Researcher: The target is the HTH-type transcriptional regulator MalT from Micromonospora: MSDLVRGADERRADEPPKRPAGPERTLDEPLTERELTILRYLQSILSNVEIASELSLSVNTVKTHVRNIYRKLDATRRREAVRRARELRLI

The starting nanobody, numbered sequentially along its chain, is: EVQLVESGGGQVETGGSLRLSCQASGSTSSILDVAWFRQRPGKEREFVATIASKSGRITYGSSVKGRFTISRDNAKSTVYLQMNSLKPEDTAVYYCYAGSIYGPSWGQGTQVTVSS

Co-folded model of the target and the binder:
């Protein structure tokens, strides 16, 4: 069974849902609001160019934020950054 | 959070056309992009087209560029894939995908069969 089996293992939540813009509780250097916004987009299939269009930023600005996100999350790849962010409950 | 339902699949002859629909429901304001993927017999699922939620920017896979058109109707929370000049190689299950702030969602898929 695929991911549906894991979804069928319903979990009860004892605390409220994670806030999209909440501060990072386990990072030495917290993500900024802009970095958190871009991090949410890193969960999509959109390229950095497409993310730049979504946020009305230059591609270079998005690349700089992505680089900072990777550094703060100790990640070298997009998939790893998203995985780390989910483990830390930032997303 | 986001549910996706595809429709419009079927059988068509080479050179024909079909339009697929993907209707989104649930937490649709959380959607970052909507895409079409397809899985041809014996192959891995592959990217077909995407439309970004805010900007409306569109990107196509190279095998369908010029033949397929992705579009949307925000009032109906629906994304379309117009498929023209169909070839037998386009035979596949077509899946709607949505990226969201809560993670990805997939539809159940709709079969497209292009006969010689």
């Amino acid at each position: 069974m695929s991911d549906l089996v894991r979804g069928a293992d319903e979990r009860r939540a004892d605390e409220p849902p994670k806030r999209p813009a909440g501060p990072e509780r386990t990072l030495d250097e917290p993500l900024t609001e802009r970095e958190l916004t871009i991090l949410r987009y890193l969960q999509s299939i959109l390229s950095n160019v497409e993310i730049a269009s979504e946020l009305s930023l230059s591609v270079n600005t998005v690349k700089t934020h992505v680089r900072n996100i990777y550094r703060k999350l100790d990640a070298t790849r997009r998939r790893e950054a998203v995985r780390r962010a989910r483990e830390l409950r930032l997303i | 959070e986001v549910q996706l339902v595809e429709s419009g699949g079927g059988q068509v002859e080479t050179g024909g056309s079909l339009r697929l629909s993907c209707q989104a429901s649930g937490s649709t304001s959380s959607i970052l992009d909507v895409a079409w993927f397809r899985q041809r017999p014996g192959k891995e699922r592959e990217f077909v087209a995407t439309i970004a939620s805010k900007s409306g920017r569109i990107t196509y896979g190279s095998s369908v560029k010029g033949r397929f058109t992705i579009s949307r109707d925000n009032a109906k929370s629906t994304v379309y894939l117009q498929m023209n000049s169909l070839k037998p190689e386009d035979t596949a299950v077509y899946y709607c995908y949505a990226g969201s702030i809560y993670g990805p969602s997939w539809g159940q898929g709709t079969q497209v069969t292009v006969s010689s």

Modeller: All structures and outcomes here are computed predictions, with no binding measurements behind them.

Researcher: What does Asp33→Tyr/Ser100→Pro, in the binder's CDR1 and CDR3, do?

Modeller: It is expected to hurt badly. In the parent sequence, meaning the best design so far, Asp33 rests against target Leu46 and Ser100 grazes target Gln43. The candidate has no reliable placement. Tyrosine may crowd the interface, or proline may distort its loop.

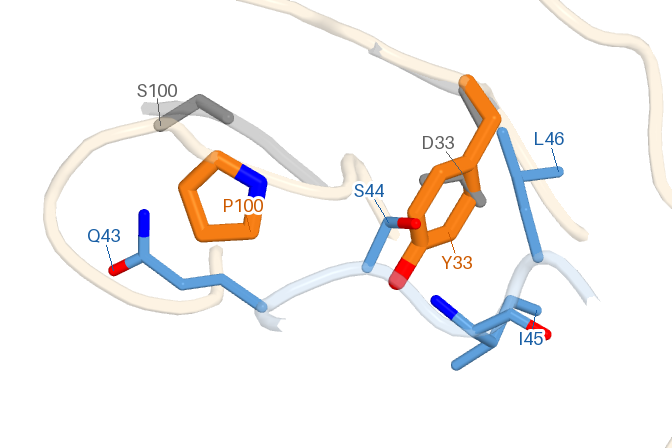
Asp33→Tyr/Ser100→Pro overlaid on the parent pose near target Gln43 to Leu46, with old side chains gray, new ones orange and target residues blue. In every panel, a dashed line is a polar contact in that particular model; the discussion ignores those that don't recur across predictions.

Researcher: And Asp33→Ala/Arg57→Ser, in CDR1 and CDR2?

Modeller: Predicted binding is about the same, so the parent sequence stays. Alanine still meets target Leu46, suggesting that this contact needs no charge. Arg57 lies against target Glu50 and hydrogen-bonds to target Ser53, whereas serine only brushes Glu50.

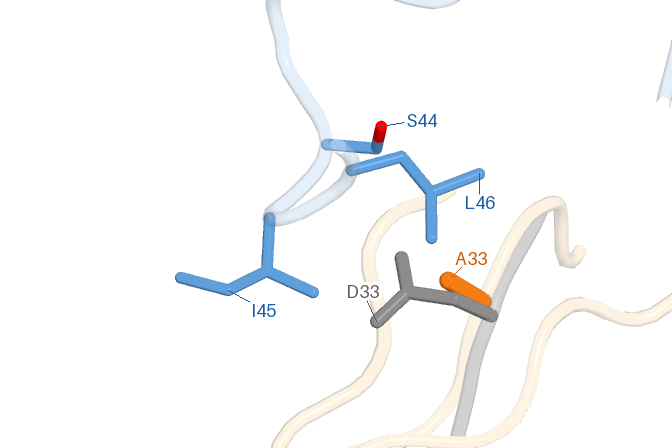
Asp33→Ala beside target Ser44, Ile45 and Leu46.

Researcher: How about Asp33→Asn/Ala52→Leu?

Modeller: This is expected to be a weaker binder. Ala52, in CDR2, sits against target Leu46 and Glu54, where leucine may not fit. The candidate's pose is uncertain, though, and the asparagine could also matter.

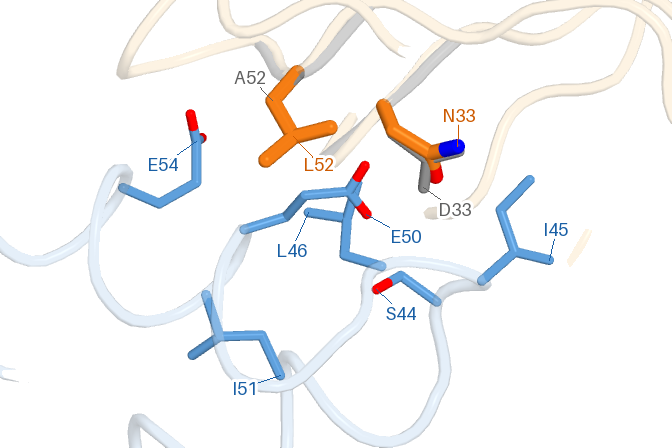
Asp33→Asn/Ala52→Leu overlaid on the parent pose near target Leu46, Glu50 and Glu54.

Researcher: What about Leu32→Glu, in CDR1?

Modeller: A much weaker binder is expected. Leu32 nestles against target Tyr41 and Ser44, and with glutamate no dependable pose emerges. A charged group is probably a poor substitute for a hydrophobic one beside that aromatic ring.

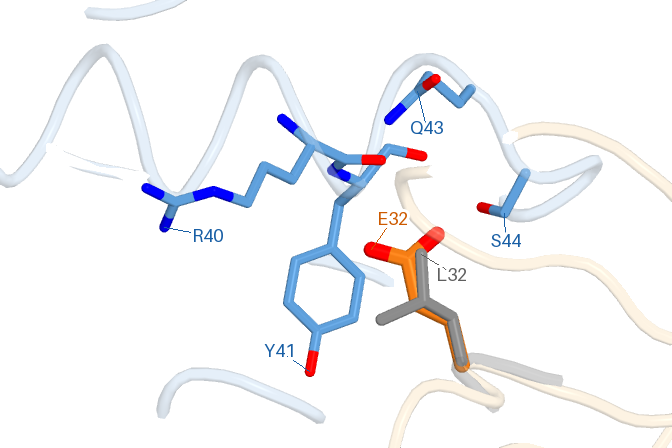
Leu32→Glu overlaid on the parent pose near target Tyr41 and Ser44.

Researcher: How does Asp33→Leu/Thr59→Val fare?

Modeller: It is expected to hurt severely. Thr59, in CDR2, hydrogen-bonds to target Glu50 in the parent sequence, and valine lacks its hydroxyl. Leucine may also crowd target Leu46. The new contacts are uncertain, and neither edit is isolated.

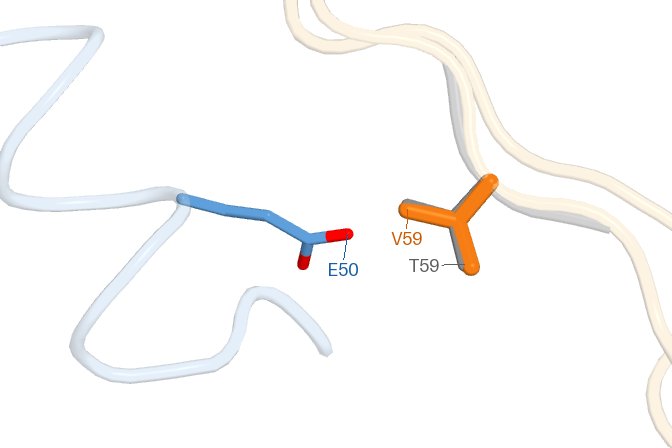
Thr59→Val overlaid on the parent pose beside target Glu50.

Researcher: And Asp33→Glu/Arg57→Lys?

Modeller: The candidate is expected to be a weaker binder. Both charges are preserved, yet it cannot be placed with confidence. The longer glutamate might fit poorly against target Leu46, or lysine might miss arginine's bond to target Ser53.

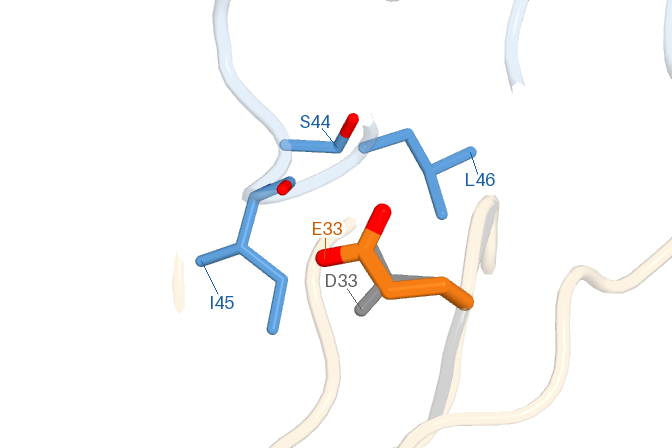
Asp33→Glu overlaid on the parent pose near target Ser44, Ile45 and Leu46.

Researcher: What does Arg57→Lys do alone?

Modeller: It is expected to make little difference, and is not adopted. Lysine stays against target Glu50 but loses the hydrogen bond to target Ser53. That bond therefore looks dispensable, which points to Asp33→Glu as the previous candidate's problem.

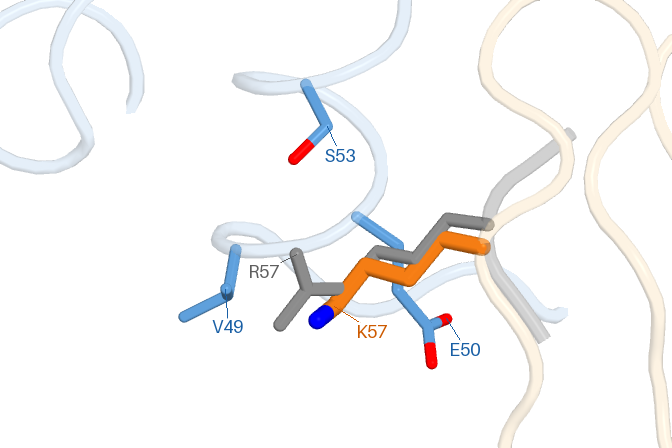
Arg57→Lys beside target Val49, Glu50 and Ser53.

Researcher: And Ser55→Thr/Arg57→Lys, both in CDR2?

Modeller: The pair is expected to help, and this becomes the parent sequence. Threonine keeps serine's contact with target Ser53 and its backbone and side-chain hydrogen bonds to target Glu54, while adding packing against that glutamate. Lys57 again meets target Glu50. Since lysine alone is neutral, threonine's extra methyl group plausibly supplies the gain.

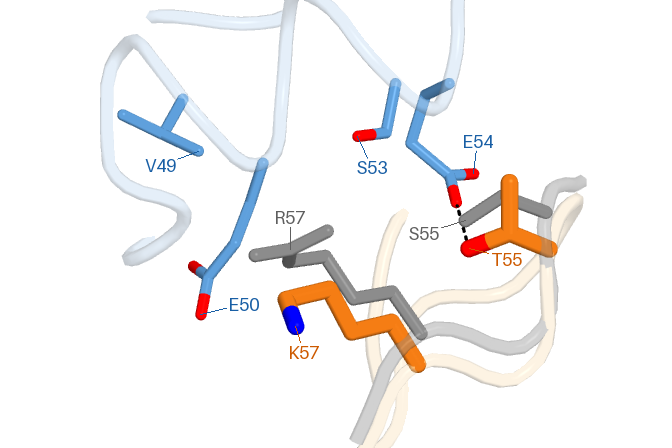
Ser55→Thr/Arg57→Lys beside target Glu50, Ser53 and Glu54.

Researcher: What happens with Thr55→Tyr?

Modeller: It is expected to be a far weaker binder, and no trustworthy pose remains. Tyrosine carries its hydroxyl beyond a large ring, so it probably cannot reproduce threonine's close fit with target Ser53 and Glu54.

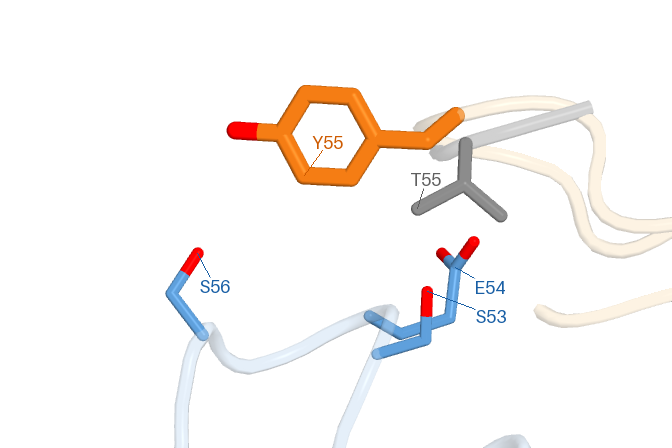
Thr55→Tyr near target Ser53, Glu54 and Ser56.

Researcher: How about Ser100→Asp/Gly103→Ala, in CDR3?

Modeller: These edits are expected to hurt. Position 100 grazes target Gln43 before and after, while Ala103 loses glycine's faint contacts with target Gln43 and Arg86. Such marginal changes don't really explain the result.

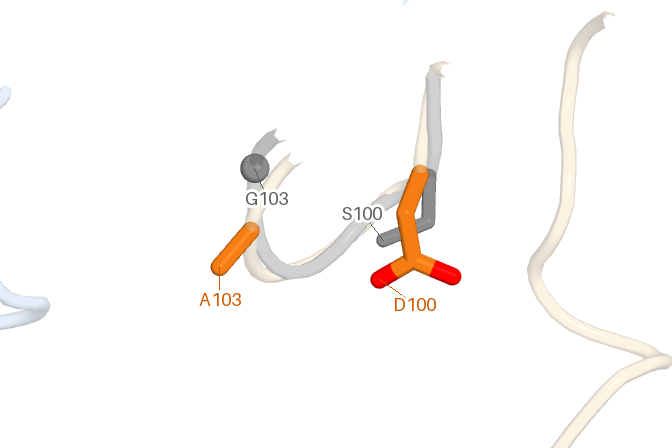
Ser100→Asp/Gly103→Ala, with the old binder overlaid on the new pose.

Researcher: And Tyr97→His, at the base of CDR3?

Modeller: This is expected to be a stronger binder, and is carried forward. Tyrosine lies against target Ile45, whereas histidine meets target Ala13, in a loop near the N-terminus. The smaller ring may let that loop settle against the binder.

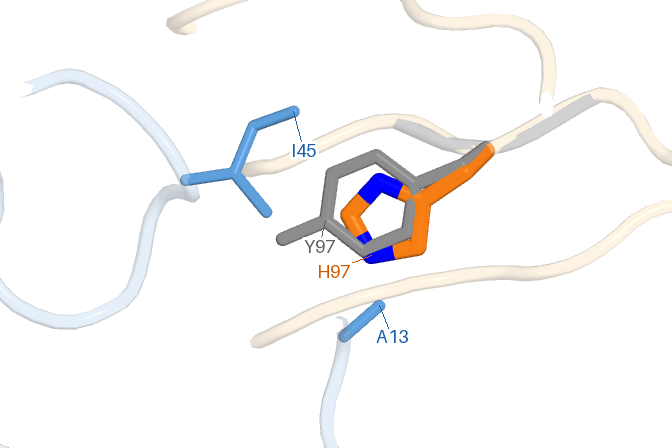
Tyr97→His near target Ala13 and Ile45, with the old binder overlaid on the new pose.

Researcher: What does Ala52→Gly do?

Modeller: It is expected to hurt greatly. Without its methyl group, the residue loses target Leu46 and only skims target Glu54. Other contacts go too: binder Thr55 with target Ser53, binder Thr59 with target Arg11, and binder Trp106 with target Pro16. Alanine seems to fill a small space that helps seat the whole nanobody.

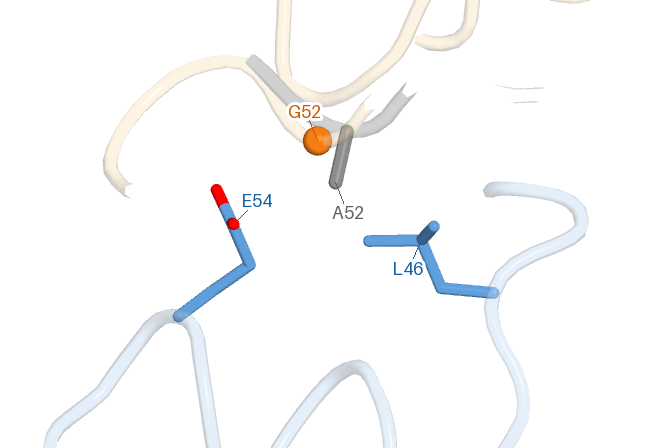
Ala52→Gly beside target Leu46 and Glu54.

Researcher: And Asp33→Gly/Ile101→Thr?

Modeller: The expectation is a much weaker binder. Gly33 hardly reaches target Leu46. Ile101, in CDR3, leans on target Arg40 and makes a backbone hydrogen bond to target Gln43, whereas threonine merely brushes Gln43. Binder Leu32, Thr59 and His97 also lose target Ser44, Arg11 and Ala13, respectively. Either smaller side chain could be loosening the fit.

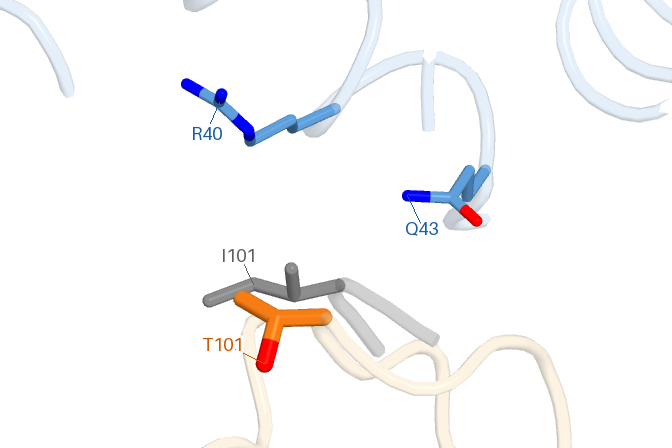
Ile101→Thr beside target Arg40 and Gln43.

Researcher: How does Asp33→Thr/Gly99→Arg fare?

Modeller: It is expected to hurt considerably. Gly99, in CDR3, lightly touches target Ser44 and may have no room for arginine, while threonine adds a branch near target Leu46. The pose is unresolved, and either edit could be responsible.

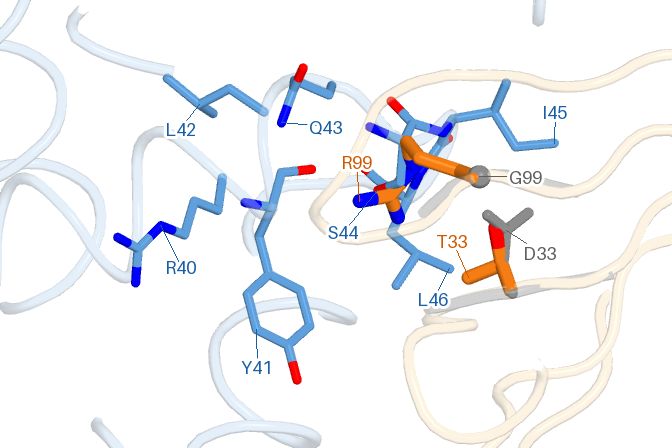
Asp33→Thr/Gly99→Arg overlaid on the parent pose near target Arg40 to Leu46.

Researcher: What about Asp33→Val by itself?

Modeller: That candidate is expected to be a much weaker binder. Valine might seem a natural partner for target Leu46, but it yields no convincing pose. Because alanine is tolerated alongside Arg57→Ser, branching next to the backbone is a likelier cause than the lost charge.

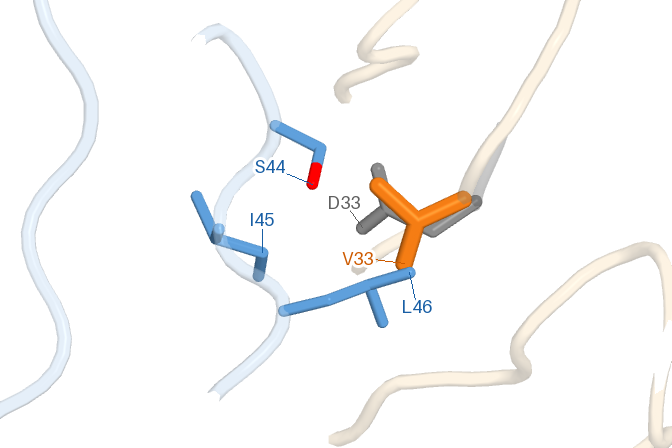
Asp33→Val overlaid on the parent pose near target Ser44, Ile45 and Leu46.

Researcher: And Leu32→Ile/Thr55→Ser?

Modeller: Together they are expected to help, and both are kept. Isoleucine retains target Tyr41 and Ser44 and also reaches target Leu46. Serine gives up threonine's packing against target Ser53 and Glu54 but preserves the hydrogen bonds to Glu54. The added hydrophobic contact may outweigh that loss, though the edits are not separated.

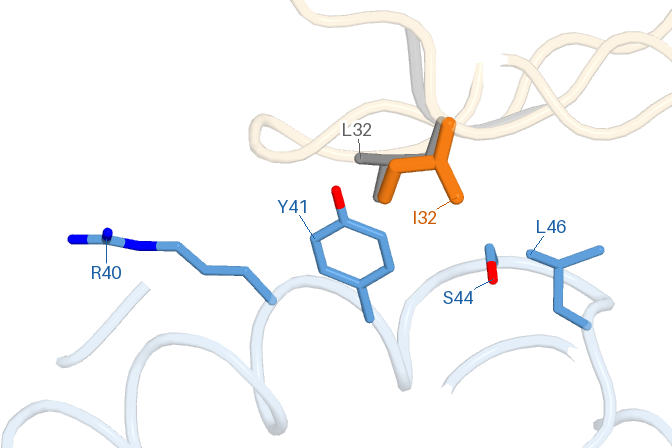
Leu32→Ile beside target Tyr41, Ser44 and Leu46.

Researcher: Which design is best overall?

Modeller: The one carrying Leu32→Ile/Arg57→Lys/Tyr97→His, with position 55 back at serine: EVQLVESGGGQVETGGSLRLSCQASGSTSSIIDVAWFRQRPGKEREFVATIASKSGKITYGSSVKGRFTISRDNAKSTVYLQMNSLKPEDTAVYYCHAGSIYGPSWGQGTQVTVSS

It is expected to be a much stronger binder than the starting nanobody, and its interface is confidently predicted.

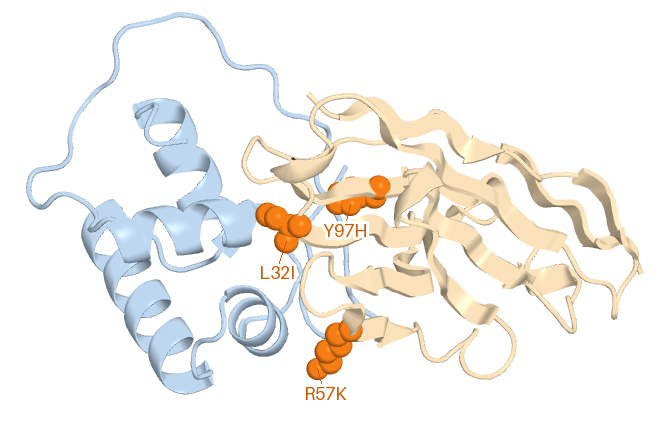
The final complex, with the target pale blue, the binder pale orange and the side chains that differ from the start as orange spheres.

Researcher: What does this target want from a binder?

Modeller: The predictions favor a snug, largely hydrophobic cover over target Tyr41, Ile45 and Leu46, supplied by binder Ile32, Asp33, Thr50, Ala52 and the framework's Phe37 and Phe47. Position 32 suits an aliphatic side chain, 33 aspartate or perhaps alanine, and 52 alanine. Nearby, binder Ile101 holds target Arg40 and Gln43.

Along the target helix bearing Glu50 and Glu54, they favor hydrogen bonding from the binder's backbone at 54 and 55 and from small hydroxyl side chains at 55 and 59. Position 57 is more forgiving.

At binder position 97, histidine is favored over tyrosine. It meets the target's N-terminal loop, as do binder Phe37, Phe47, Ser62, Pro104 and Trp106, whose importance is untested.

The clearest things to avoid in the binder are glutamate at 32, valine at 33, glycine at 52 and tyrosine at 55, each predicted to hurt greatly alone. Larger residues at 33 or 52 also look unfavorable, although that evidence comes from paired edits.